Sequence changes in an antibody Fv against [ribosomal protein bS18]-alanine N-acetyltransferase

The target is [ribosomal protein bS18]-alanine N-acetyltransferase from an Oscillospiraceae bacterium.

Target sequence: MIIRKMTADHIKYAAEIEKECFVHPWSEQSLQGEMTKENSVFLMAFEDEKPVGYVGLSVVLDEGYMGNLAVLCDYRRQGIGKALMDELLEECRKLDLAFATLEVRESNTPAVKLYKGLGFEEIGRRRDYYKEPLEDALLLTKYFKEI

Starting Fv, numbered sequentially along each chain: VH: QVQLQESGPGLVAPSQSLSITCTVSGFSLTSFHVNWVRQPPGKGLEWLGMITSSDKTYYNSALKSRLSISKDNSKSQVFLKMNSLHTDDTARYYCARHYPMGFQYWGQGTTVTVSS VL: DIVLTQSPASLSASVGETVTITCRASGNIDDFLAWYQQKQGKSPQLLVYYTNVLVDGVPSRFSGSGSGTQYSLKINSLQPDDFGSYYCQHFYGDYTFGGGTKLEIK

All structures and binding effects described here are computed, not measured.

The first mutant is VL Asn52Ser + Tyr95Phe. VL Asn52 hydrogen-bonds to target Arg126, while VL Tyr95 rests against target Leu61 and hydrogen-bonds to Glu63. With both changes in place, predicted binding is weaker than for the starting design, which remains the incumbent. The serine only grazes the target, and the phenylalanine keeps the Leu61 contact but lacks the hydroxyl for Glu63. The lost hydrogen bonds may explain the decline.

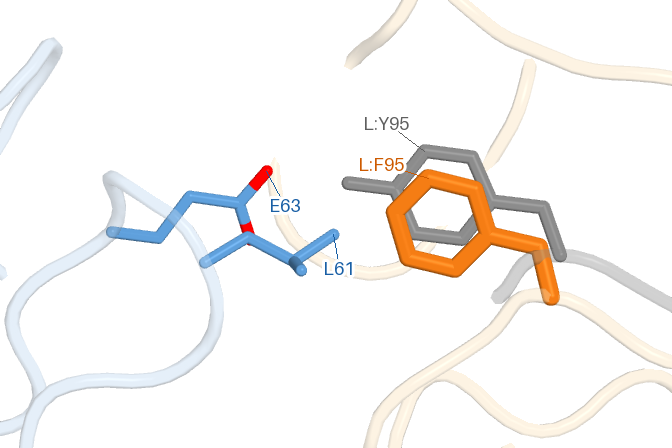
VL Tyr95Phe beside target Leu61 and Glu63, with the old side chain gray, the new one orange and target residues blue. These views use one predicted model apiece and draw its polar contacts as dashes; a bond that most other predictions lack is treated as absent in the text.

In VH Ser53Tyr + VH Tyr58Phe + VL Tyr49Asn, the original residues respectively brush target Lys145, lie against Leu61 and hydrogen-bond to the Ile123 backbone. The changes leave the predicted hold on the target far looser, and are dropped. The complex cannot be modelled reliably, so contacts offer no explanation.

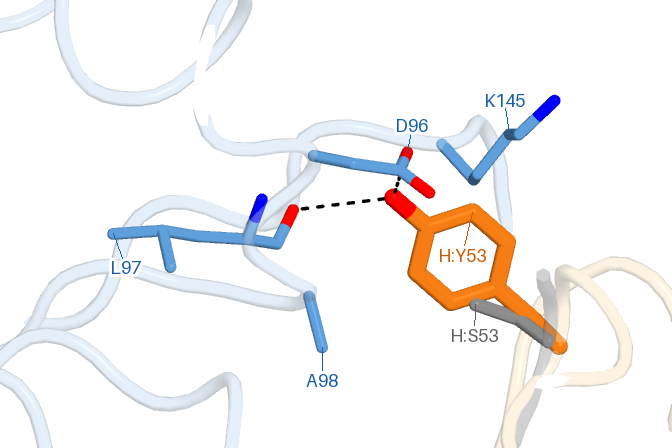
VH Ser53Tyr near target Asp96, Leu97 and Lys145.

VH Met101Tyr + VL Tyr49Leu + VL Val53Gln replaces residues touching target Tyr65, the Ile123 backbone and Gly124 to Arg126, respectively. Carrying these changes, the Fv forms a far weaker predicted interaction than the incumbent. No dependable binding geometry emerges, and no single change can be blamed.

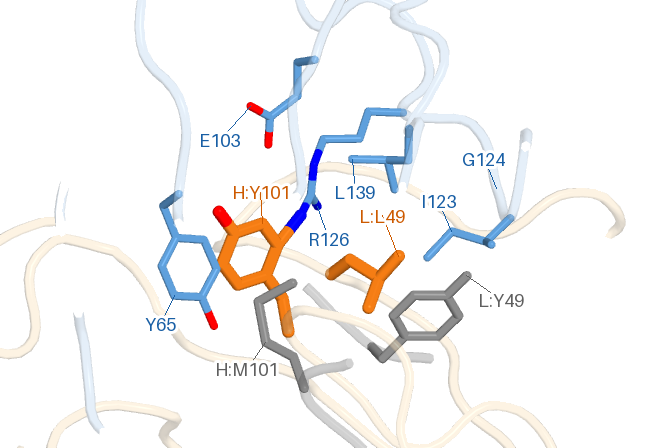
VH Met101Tyr + VL Tyr49Leu with target Tyr65, Ile123 and Arg126.

The next mutant combines VH Pro100Phe with the earlier VL Asn52Ser + Tyr95Phe. The proline sits against target Phe99 and Ile123. Modelled in complex, this mutant is seemingly a stronger binder, and it becomes the incumbent. VH Phe100 keeps those contacts, reaches target Thr101 and Leu139, and hydrogen-bonds through its backbone to Glu63. VL Ser52 now hydrogen-bonds to target Arg126. Since the VL pair alone is unfavorable, the gain traces to VH Phe100, whose ring probably covers this largely hydrophobic surface more fully.

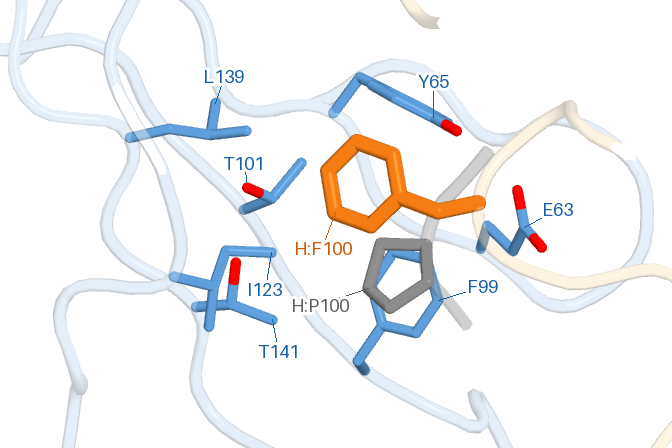
VH Pro100Phe among target Phe99, Thr101, Ile123 and Leu139.

VH Phe100Ser + VL Phe32Tyr + VL Ser52Thr alters that ring, a second ring lying on target Val60 and Tyr65, and the serine bonded to target Arg126. These changes leave the Fv a far weaker predicted binder and are discarded. The model gives no trustworthy placement, so lost hydrophobic contact at VH position 100 is only one possible cause.

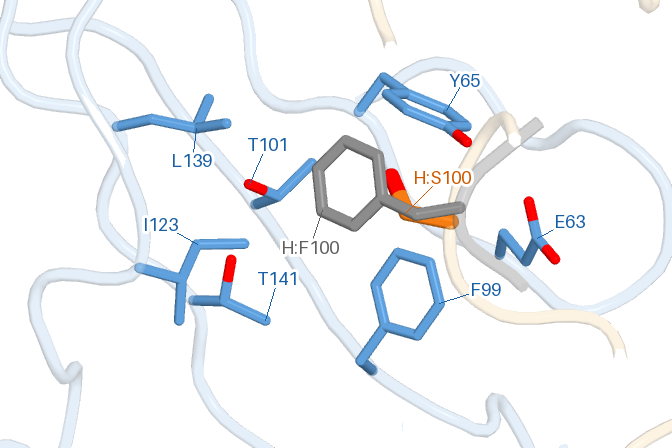
VH Phe100Ser among target Phe99, Thr101 and Ile123.

In VH Ser53Asn + Met101Leu, the original serine skims target Asp62 and Lys145, and the methionine contacts target Val60. If this pair is introduced, binding is expected to improve, and both changes are carried forward. VH Asn53 hydrogen-bonds to target Asp62, while VH Leu101 meets target Val60, Glu63 and Tyr65. The amide's longer reach, the branched leucine's fit or both may be responsible.

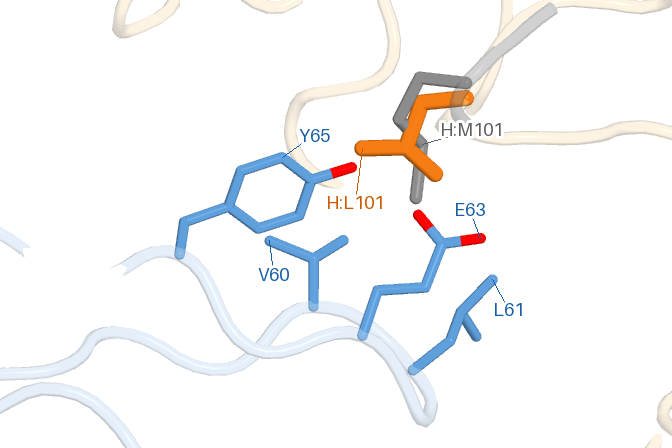
VH Met101Leu beside target Val60, Glu63 and Tyr65.

VH Ser54Lys + His98Tyr replaces a serine with no persistent contact and a histidine that scarcely reaches target Leu61 and Glu63. With these changes in place, predicted binding is stronger, and the mutant becomes the incumbent. VH Lys54 forms a salt bridge with target Asp96. VH Tyr98 lies against target Leu61 and Glu63, hydrogen-bonding to the latter. Both plausibly suit this acidic region, although their contributions cannot be separated.

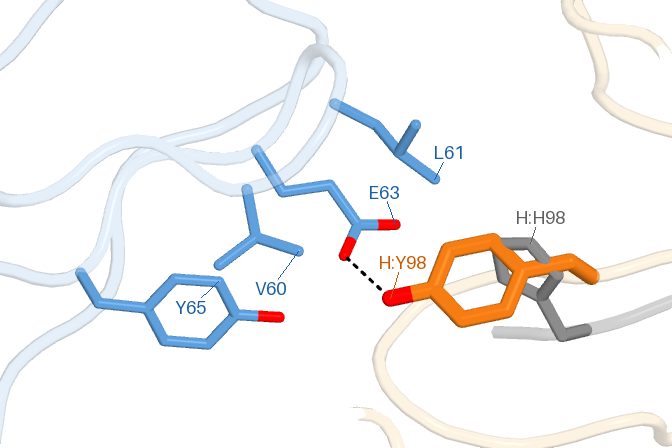
VH His98Tyr beside target Leu61 and Glu63.

VL Phe32Val + Val53Ile + Phe95Leu replaces the ring on target Val60 and Tyr65, a valine grazing Ile123 and Leu139, and the ring on Leu61. The changes leave the modelled hold far looser than the incumbent's. VL Ile53 settles against target Leu139, but VL Val32 and Leu95 make no lasting contact, and the salt bridge from VL Asp30 to target Lys37 disappears. The smaller side chains probably cannot span the gaps the rings filled.

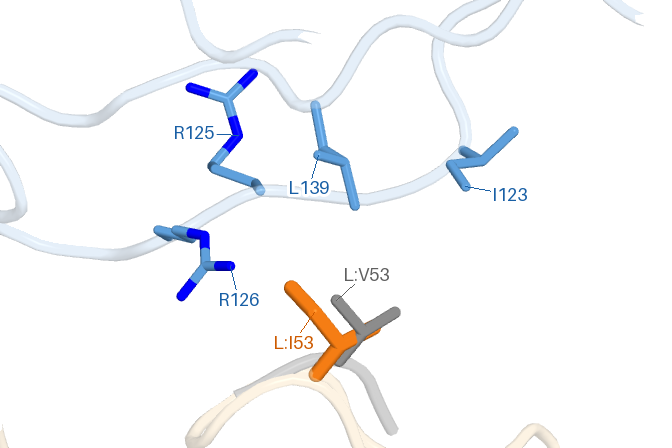
VL Val53Ile near target Ile123, Arg126 and Leu139.

VH Tyr58Leu + VH Tyr98Lys + VL Ser52Asp alters a marginal contact with target Leu61 and the hydrogen-bond partners of target Glu63 and Arg126. Carrying these changes, the Fv forms a weaker computed interaction than the incumbent. The lysine and aspartate form salt bridges with Glu63 and Arg126, respectively, but VH Phe100 loses its backbone hydrogen bond, and VH His33 and Tyr99 lose packing. The new charge pairs may not repay those losses and the cost of shedding water.

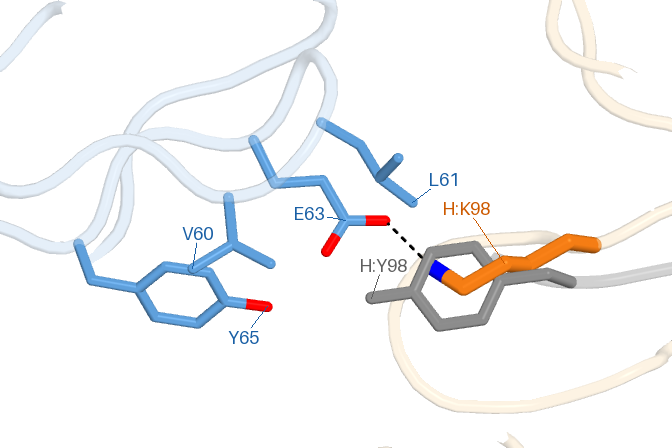
VH Tyr98Lys beside target Leu61 and Glu63.

In VH Ser31Lys + VH Leu101Trp + VL Tyr50Asp, the original serine brushes target Asp62 and the leucine contacts Tyr65. VL Tyr50 lies against target Tyr65, Arg126 and Leu139 and hydrogen-bonds to Glu103. In the modelled complex, this mutant appears a far weaker binder, and it is set aside. VH Lys31 finds no steady partner, VH Trp101 spreads onto target Phe99 and Thr101, and VL Asp50 makes only a salt bridge with target Arg126. Losing the tyrosine's broad contact is probably costly, and the tryptophan may crowd VH Phe100, whose backbone bond disappears.

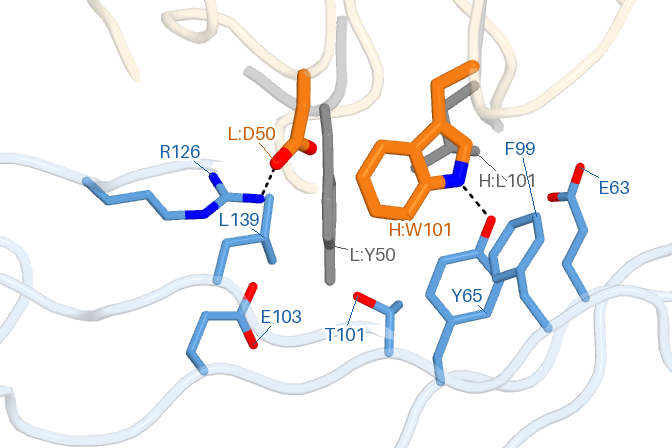
VL Tyr50Asp + VH Leu101Trp with target Tyr65, Phe99, Glu103 and Arg126.

VH Asn53Asp + Lys54Arg changes the partners of target Asp62 and Asp96. The pair leaves the Fv about an equally good predicted binder, so the incumbent stays. VH Arg54 keeps the salt bridge and adds a bond to the target Asp96 backbone, but it approaches target Lys145, while VH Asp53 sits near target Asp62. Repulsion between like charges may offset the added contacts.

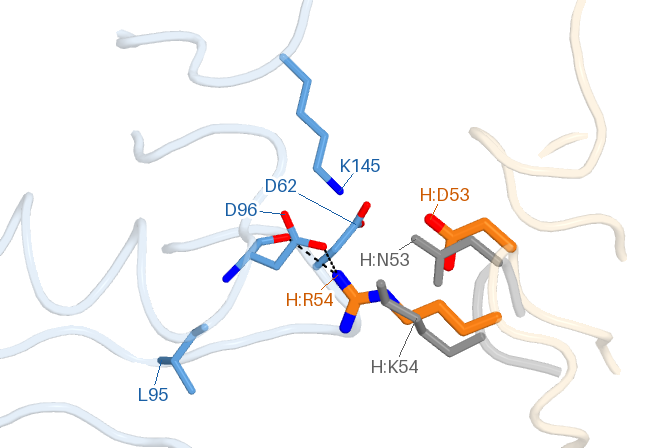
VH Asn53Asp + Lys54Arg with target Asp62, Asp96 and Lys145.

VH Phe100Trp + VH Leu101Phe + VL Ser52Gly enlarges two residues that together cover target Tyr65, Phe99, Thr101 and Ile123, and removes the hydroxyl near target Arg126. If these changes are introduced, binding is expected to weaken greatly, so they are not kept. The larger rings make much the same contacts as before, but VL Gly52 lacks the serine's hydrogen bond to Arg126, and VL Tyr92 loses one to target Lys37. These differences do not clearly explain so large a decline.

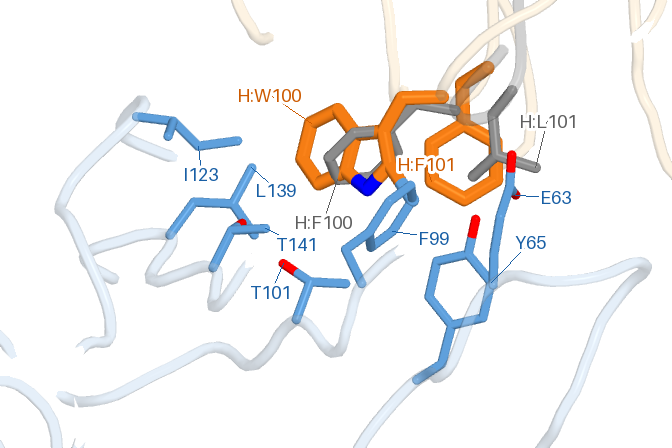
VH Phe100Trp + Leu101Phe among target Tyr65, Phe99 and Ile123.

VH Tyr99Leu + Phe100Arg replaces a tyrosine resting on target Phe99 and Ile147, along with the neighboring ring on the hydrophobic patch. With both in place, predicted binding is about the same as for the incumbent, which is retained. VH Leu99 makes little contact, but VH Arg100 keeps the backbone bond to target Glu63, lies along Phe99 and Ile123, and hydrogen-bonds to Tyr143. Its long aliphatic stem probably stands in for the ring.

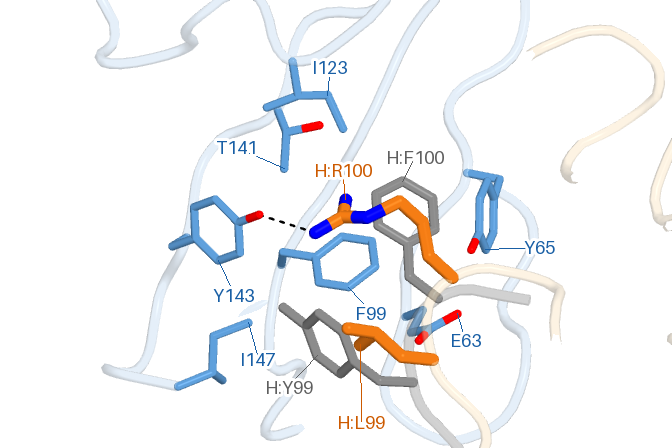
VH Tyr99Leu + Phe100Arg with target Phe99, Ile123, Tyr143 and Ile147.

VH Tyr98His + VL Phe32Leu changes the tyrosine on target Leu61 and Glu63 and the phenylalanine on target Val60 and Tyr65. The pair leaves the predicted hold looser than the incumbent's. The histidine hardly reaches Leu61 or Glu63, and the leucine keeps only Tyr65. Shorter reach at either position could account for the result.

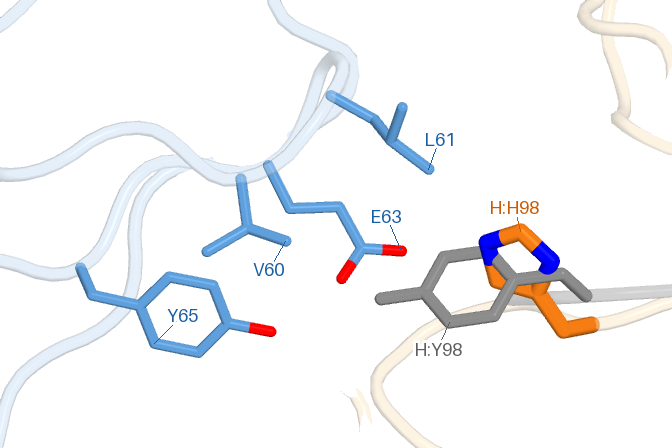
VH Tyr98His beside target Leu61 and Glu63.

The best design overall carries VH Ser53Asn + Ser54Lys + His98Tyr + Pro100Phe + Met101Leu and VL Asn52Ser + Tyr95Phe. It is predicted to bind far more strongly than the starting Fv.

Final sequence: VH: QVQLQESGPGLVAPSQSLSITCTVSGFSLTSFHVNWVRQPPGKGLEWLGMITNKDKTYYNSALKSRLSISKDNSKSQVFLKMNSLHTDDTARYYCARYYFLGFQYWGQGTTVTVSS VL: DIVLTQSPASLSASVGETVTITCRASGNIDDFLAWYQQKQGKSPQLLVYYTSVLVDGVPSRFSGSGSGTQYSLKINSLQPDDFGSYYCQHFYGDFTFGGGTKLEIK

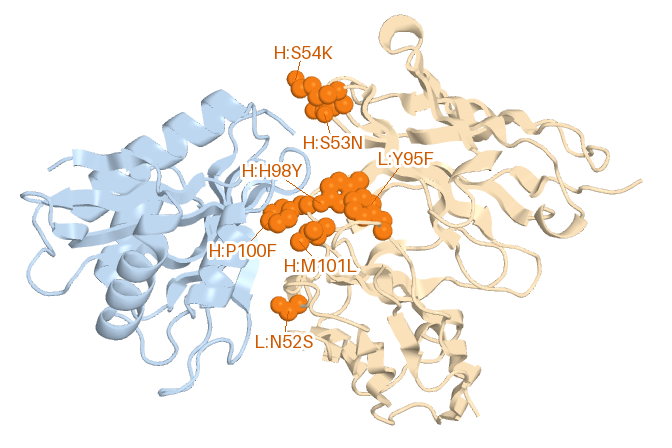
The whole final complex, with the target pale blue, the Fv pale orange and side chains that differ from the start as orange spheres.

The predictions favor an aromatic core with polar partners around it. The clearest evidence is for phenylalanine at VH 100, over target Phe99, Thr101 and Ile123, although arginine is tolerated there alongside VH Leu99. Other preferences rest on combined changes. They point to VH Tyr98 at target Leu61 and Glu63, VH Leu101 and VL Phe32 at target Tyr65, a ring at VL 95 against target Leu61, and VL Tyr50 between target Glu103 and Arg126. At the edges, they favor hydrogen bonds from VH 53 to target Asp62 and from VL 52 to target Arg126, with a positive charge at VH 54 facing target Asp96.

The predictions disfavor mutants that trade core rings for small side chains or place aromatic bulk at VH 101. They also disfavor those that gain salt bridges at the expense of existing packing and hydrogen bonds.